Side-chain preferences of a nanobody directed at a DciA family protein

A proline set within a helix was the most distinctive residue of the site on the target, a DciA family protein from Burkholderiales. Alanines flanked it, and a short strand ran beside the helix. None of the binders described here was made or assayed, so their structures and binding effects are all predictions.

Target sequence: MSITLKTPMNMQQAMHGSPMLAQLMRMAEETRACMAVIRPLLPAALRGAVRPGPMQDGTWCLLIAHTAAAAKLRQLAPALLAALRAKGHEVQTLRFKVQPPPDSKIQEKTRWP

Starting nanobody (VHH): EVQLLESGGGEVQPGGSLRLSCAASGFKLSGTAASWYRQAPGKQREWVSVIEGDDESYYAESVKGRFTISRDNAKNTLYLQMSSLRAEDTAVYYCARLLYSGDTITFVSWGQGTLVTVKP

Modelled complex:
């Protein structure tokens, strides 16, 4: 008996009976495939600044750590979008959204008139 | 009604030059982003160059210093001046219309392509 196995059901049983897990893995694979396409086109310094965001209706949102990285990525956007379409991904539009860190955006939370 | 028509392709010797044209109709090129792409036989389409609405231009590393993208807004035409051509530049060349809208960039349309053959 393996010491890695717990008293609950084994991992093979859980994966066999879960259509939701299969669907979640397919969604994750689609996003991972798109990132794999664009990642080689990014300079190494930018790769840590870009995270995949949601994809809806042919628009894929890229979450970007800060404004300077977004400016550089805008210059690369035609190459990124072309590579995605050449690989057969149904992406017509890329959106670049600066992802604010929670603590660094306290100043931007001022919504006074 | 929106069309992009490439022309200027042909056969050329290594080291030679060609100028490709992309005539746009149904929309204005001024103030928009436009790009050149190419596809060699049996290979994936690759980006070559882009000119943005403010006329800043960018190039793939493989063509930098040899190709120049430009635009004539009066003629509504995009150009690609190619020099120092090599065998690996043999491909069908396409122009593409791109639109920036705030924080997005969208592919709108392609041209039909023009063949450039650099004889070995």
């Amino acid at each position: 008996m393996s010491i890695t196995l717990k008293t609950p059901m084994n991992m093979q049983q859980a994966m066999h009976g879960s259509p939701m897990l299969a669907q979640l893995m397919r969604m994750a694979e689609e996003t991972r495939a798109c990132m794999a396409v664009i990642r080689p086109l990014l300079p190494a310094a930018l790769r840590g600044a870009v995270r995949p965001g949601p994809m809806q209706d042919g628009t894929w949102c890229l979450l970007i750590a800060h404004t300077a990285a977004a400016a550089k990525l805008r210059q690369l956007a035609p190459a990124l979008l072309a590579a995605l379409r050449a690989k057969g991904h149904e992406v017509q539009t890329l959106r670049f959204k600066v992802q604010p860190p929670p603590d660094s955006k306290i100043q931007e939370k001022t919504r006074w008139p | 009604e929106v069309q992009l028509l490439e022309s200027g392709g042909g056969e050329v010797q290594p080291g030679g030059s060609l100028r490709l044209s992309c005539a746009a109709s149904g929309f204005k090129l001024s103030g928009t982003a436009a790009s050149w792409y190419r596809q060699a036989p049996g290979k994936q389409r690759e980006w070559v160059s882009v000119i943005e609405g403010d006329d800043e231009s960018y190039y793939a590393e493989s063509v930098k210093g040899r190709f120049t993208i430009s635009r004539d807004n009066a003629k509504n035409t995009l150009y690609l001046q190619m020099s120092s051509l090599r065998a690996e530049d043999t491909a069908v060349y396409y122009c593409a219309r791109l639109l920036y809208s705030g924080d997005t960039i969208t592919f709108v349309s392609w041209g039909q392509g023009t063949l450039v053959t650099v004889k070995p």

Residues were numbered sequentially along each chain, not by an antibody scheme. In the starting model, the binder's CDR3 loop paired with the target strand and the residue preceding it, from Q92 to F96. Its framework and CDR2 faced the helix carrying the proline, P78. Each mutant was built from, and compared with, the best design so far, called the template. All swaps were in the binder.

1. With I105→P/F107→I, binding was expected to decrease relative to the template. Both CDR3 residues had faced the target, I105 against A77, P78 and F96, and F107 against L81, A82 and R85. The backbone of I105 had also hydrogen-bonded to that of target L94. The mutant could not be placed reliably. Proline lacks an amide hydrogen and may have broken the strand pairing, although the two swaps were not separated.

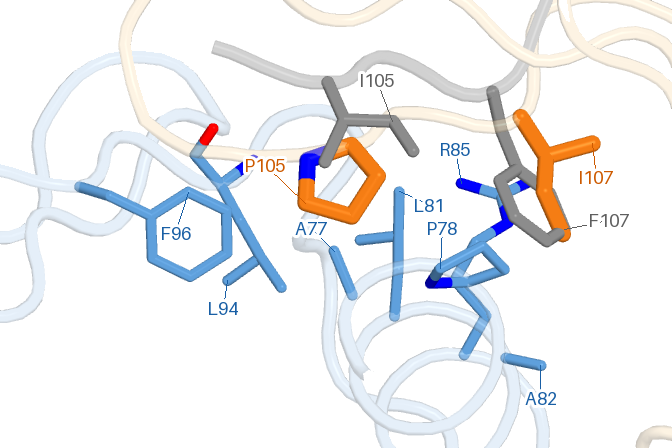
I105→P/F107→I overlaid on the template's pose, with old side chains in gray, new ones in orange and target residues, including P78, L81 and F96, in blue. Only one of the repeated predictions is pictured each time, with dashes for its possible hydrogen bonds; the description keeps to bonds found in a majority of the models.

2. Here E52→F lowered predicted binding. The CDR2 glutamate had only grazed target R74 and Q75, and the phenylalanine mutant had no dependable binding geometry. Removing a negative charge near an arginine may have mattered in this template, but such faint contacts explained little.

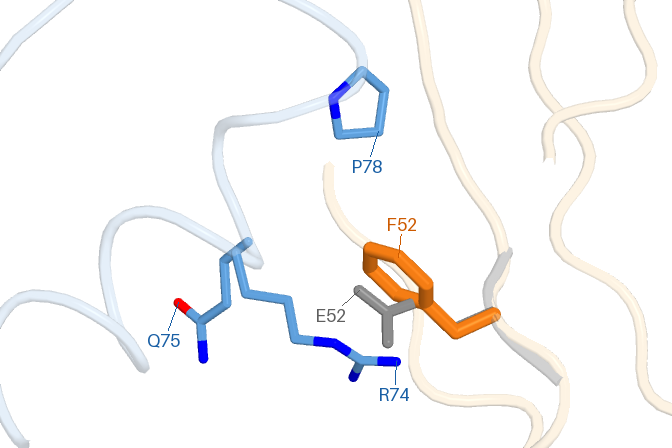
E52→F overlaid on the template's pose near target R74, Q75 and P78.

3. Mutant Y100→S gave a predicted affinity about equal to the template's and was not adopted. The CDR3 tyrosine had rested against target R74, whereas serine made no lasting contact. Binder D103 also stopped packing against target R95. The aromatic ring therefore appeared dispensable.

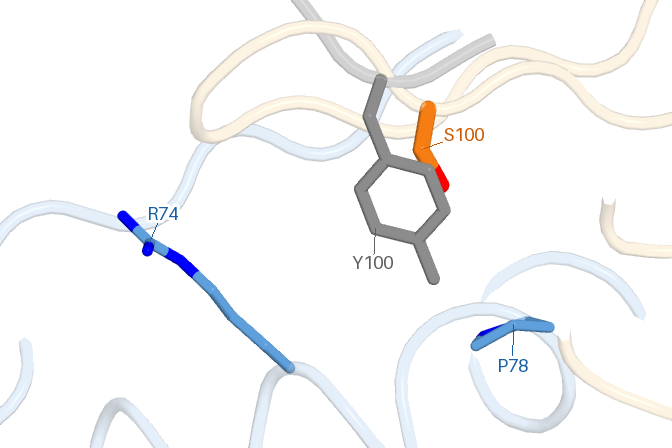
Y100→S beside target R74 and P78.

4. Once V50→T/T106→V was introduced, binding was expected to weaken. V50 in CDR2 had lain against target P78, and T106 in CDR3 had hydrogen-bonded to target T93. The swaps roughly preserved shape, but one put a hydroxyl beside a nonpolar ring and the other removed a hydroxyl that had a partner. Either could have been responsible, and the mutant's own contacts were uncertain.

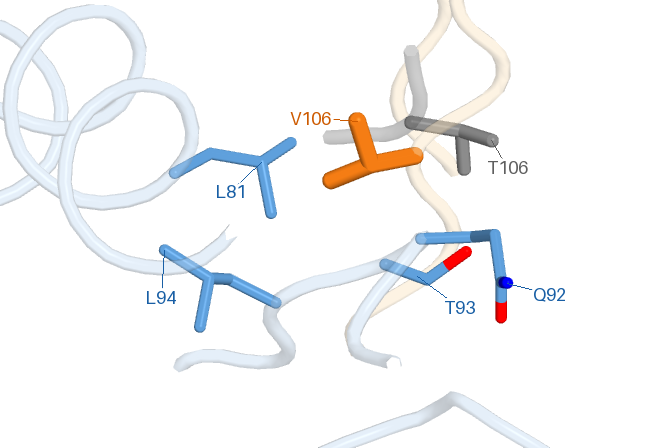
T106→V overlaid on the template's pose near target Q92, T93 and L94.

5. The pair T104→V/T106→V reduced computed binding. Binder T104 had contacted target T93 and R95, alongside the hydrogen bond from T106 to T93. No trustworthy complex emerged. The swap at 106 was shared with the previous mutant, which suggested that its hydroxyl was useful, though it was never changed alone.

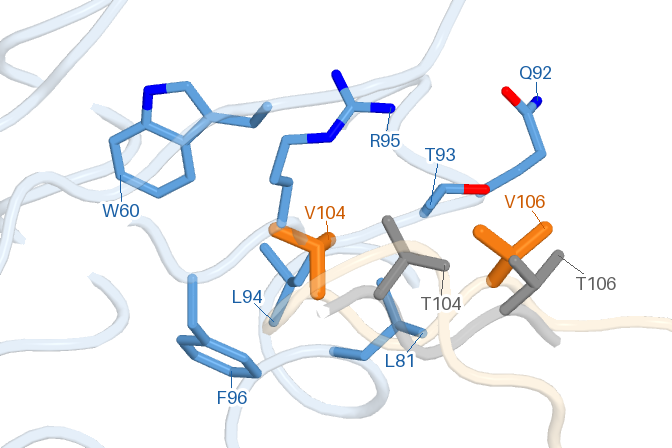
T104→V/T106→V overlaid on the template's pose along target Q92 to F96.

6. Mutant I105→W showed a predicted loss of affinity. Isoleucine had fitted among target A77, P78 and F96, where helix met strand. The much larger indole was probably too bulky for that space, although the model was too uncertain to establish a clash.

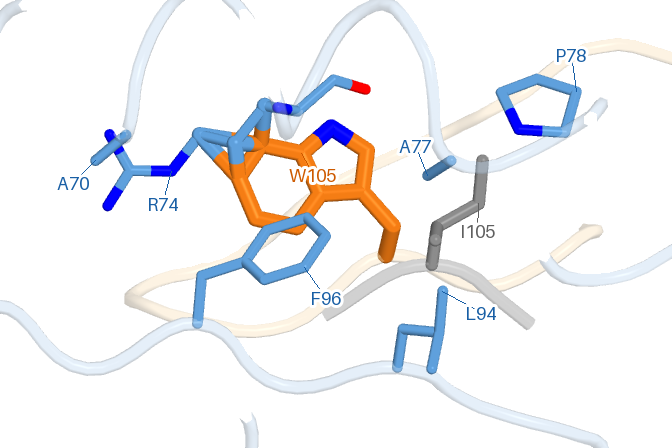
I105→W among target A77, P78, L94 and F96.

7. After I105→Q, binding was expected to fall below that of the template. Glutamine offered a polar amide to the nonpolar surface of target A77, P78 and F96, and the mutant found no well-defined position. Taken with the tryptophan result, this implied that the position needed both hydrophobic character and moderate size.

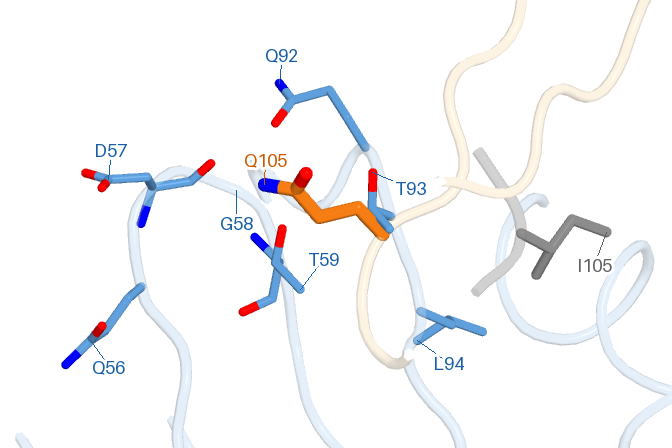
I105→Q overlaid on the template's pose, with target residues including Q92, T93 and L94.

8. Here D103→K lowered modelled binding. The CDR3 aspartate had formed a salt bridge with target R95 and a backbone hydrogen bond with target F96. Lysine would have brought a positive charge up to the arginine. Repulsion was thus a plausible cause, though the mutant's contacts could not be resolved.

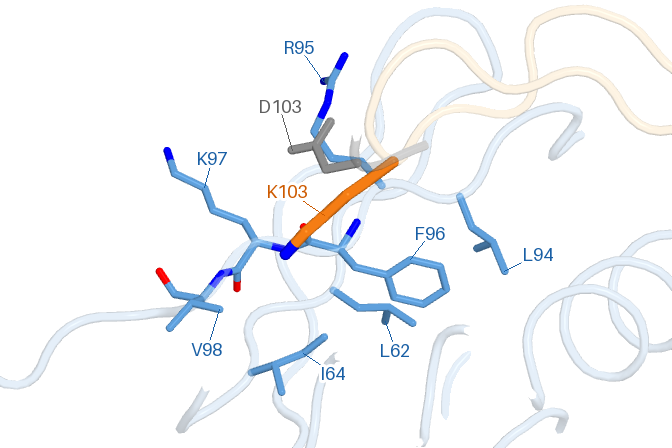
D103→K overlaid on the template's pose near target R95, F96 and K97.

9. For Y100→G, the prediction was a loss of affinity. The swap removed the ring that had touched target R74, and the complex became poorly defined. Since serine had been tolerated, the missing ring was an unlikely explanation. More probably, glycine made CDR3 too flexible to hold its binding shape.

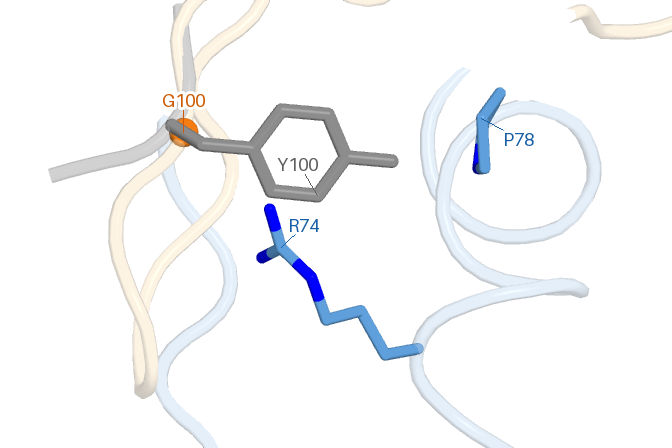
Y100→G beside target R74 and P78.

10. With D103→L/I105→S in place, binding was expected to decline. Leucine could not reproduce the salt bridge to target R95, and serine was small and polar for the space among target A77, P78 and F96. No reliable arrangement was found. The earlier results at 105 made serine a likely contributor, but its share was not isolated.

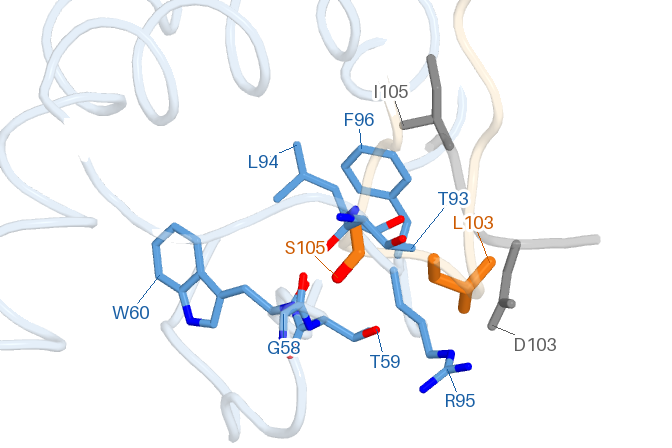
D103→L/I105→S overlaid on the template's pose near target L94, R95 and F96.

11. The swap Y58→R raised predicted binding, and this mutant became the template. The CDR2 tyrosine had leaned on target Q75, whereas arginine only brushed R74 and Q75. Elsewhere, binder W47 gained packing against target P78, as did binder T106 against T93, while binder V50 and F107 lost theirs against P78 and L81, respectively. The arginine's own contacts did not explain the gain, which may have come from this wider resettling.

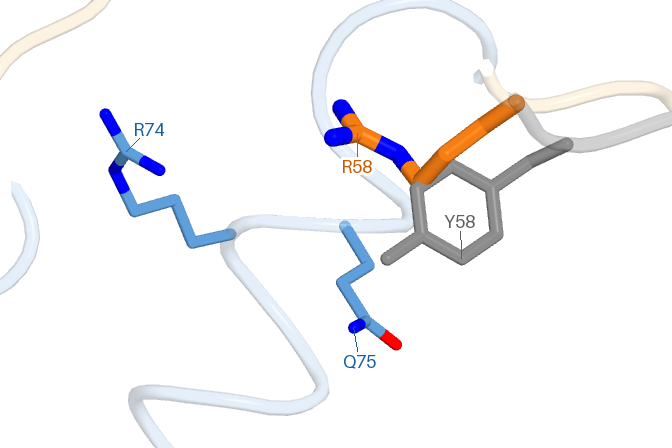
Y58→R beside target R74 and Q75.

12. Mutant E52→F/F107→L gave a large predicted gain in affinity, and both swaps were carried forward. E52 had made no stable contact in this template, but F52 lay against target Q75. At 107, leucine packed against target L81 where phenylalanine had met R85, and the backbone pairing with target Q92 persisted. Binder V50 returned to P78, R58 hydrogen-bonded to Q75, and Y100 to the backbone of R74, while I105 lost packing against P78 and L81. Because E52→F alone had been unfavorable earlier, the benefit could have come from L107, from F52 now having R58 nearby, or from the combination.

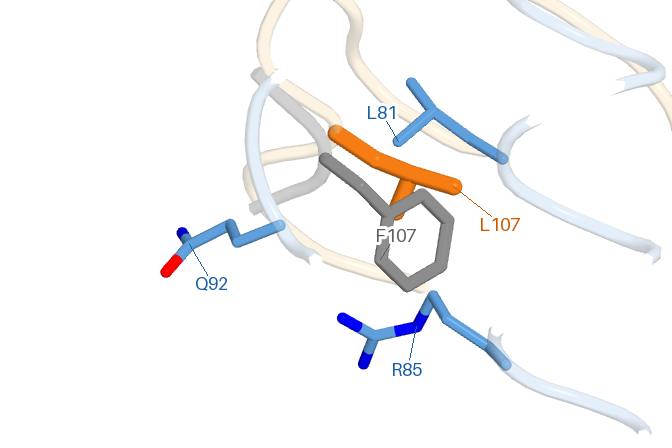
F107→L with target L81, R85 and Q92.

13. Once Y100→D was added, binding was expected to increase, and the mutant became the new template. Aspartate gave up the tyrosine's packing and hydrogen bond with target R74 and only skimmed that residue. Binder E56 gained a hydrogen bond to target Q75 and L107 gained packing against target R85, while D103 lost its packing against R95. Longer-range attraction to R74 might explain why aspartate helped where serine had not, although the two were tried in different templates.

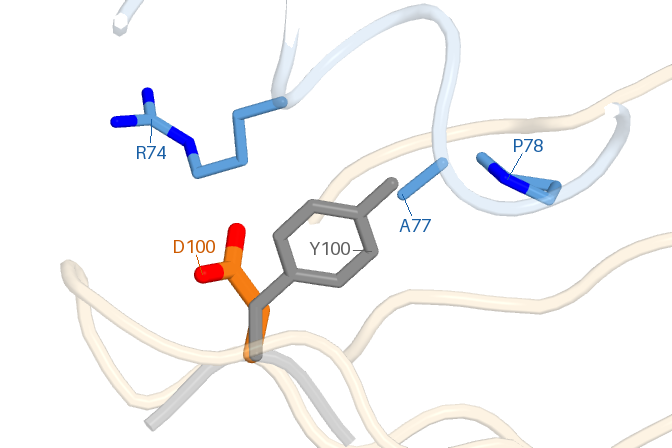
Y100→D near target R74, A77 and P78.

14. Here E56→Y/T104→L lowered predicted binding. In CDR2, Y56 traded the hydrogen bond to target Q75 for packing against Q75 and the target's C-terminal R111 and W112, and it hydrogen-bonded to the W112 backbone. Binder D54 and R58 also engaged this tail, and R58 lost its bond to Q75. L104 still touched target T93 and R95, but binder L107 lost its hold on R85, which binder W110 now contacted. The new contacts with a possibly mobile tail apparently did not repay the losses, and neither swap could be singled out.

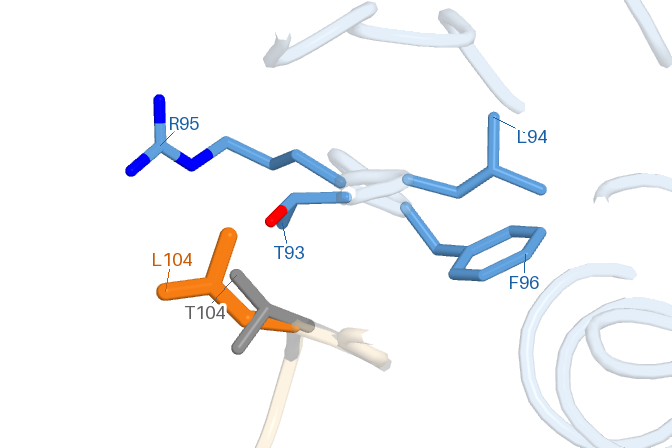
T104→L alongside target T93, L94, R95 and F96.

15. Mutant D103→E was roughly level with the template in predicted affinity and was not kept. Glutamate retained the backbone hydrogen bond to target F96 but lost the salt bridge to R95. The bridge therefore seemed inessential, and the earlier lysine result more likely reflected the reversal of charge.

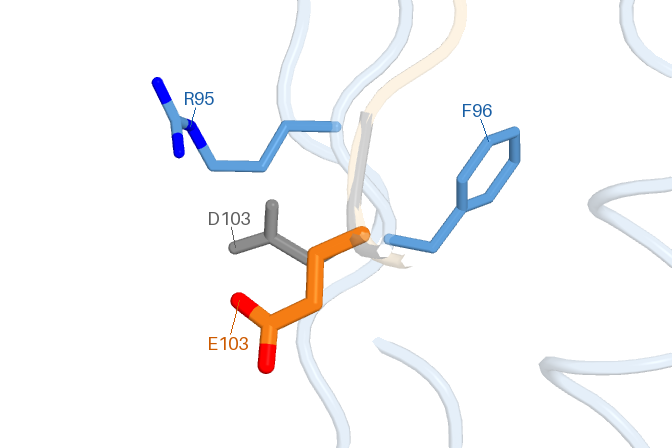
D103→E beside target R95 and F96.

16. With F52→R, binding was expected to drop far below that of the template. The phenylalanine had covered target Q75, and the arginine mutant had no credible bound position. A positive charge close to target R74 and binder R58, added to the loss of the ring, may have made this region repulsive.

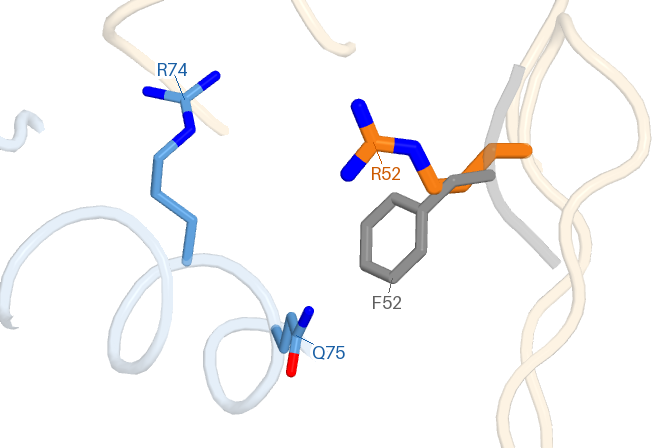
F52→R overlaid on the template's pose near target R74 and Q75.

The best design overall was mutant 13, which carried E52→F/Y58→R/Y100→D/F107→L. It was predicted to bind far better than the starting nanobody, and its interface was modelled with confidence.

Final sequence: EVQLLESGGGEVQPGGSLRLSCAASGFKLSGTAASWYRQAPGKQREWVSVIFGDDESRYAESVKGRFTISRDNAKNTLYLQMSSLRAEDTAVYYCARLLDSGDTITLVSWGQGTLVTVKP

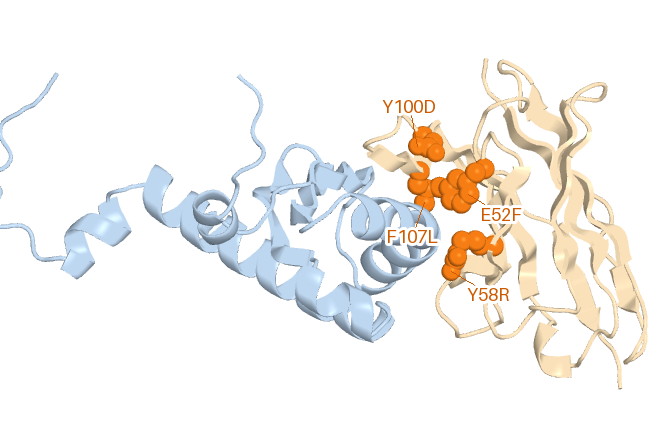
The whole final complex, with the target in pale blue, the binder in pale orange and the side chains that differ from the start as orange spheres.

Taken together, the predictions favored a CDR3 that paired with the target like an extra strand, with binder positions 103, 105 and 107 joined through their backbones to target F96, L94 and Q92. Along it they preferred an acidic residue at 103, isoleucine at 105 and, on evidence from double swaps only, threonines at 104 and 106 and leucine at 107. Position 100 needed no ring and did best as aspartate. On the helix, binder Y37, W47, V50 and L98 surrounded target P78 with largely nonpolar surface, although only V50 was varied. Binder F52, E56 and R58 met target Q75 with an aromatic ring and hydrogen bonds, and F52 was favored only in the company of R58 and L107. The predictions argued against positive charge at 52 or 103, glycine at 100, and bulky or polar side chains, and probably proline, at 105.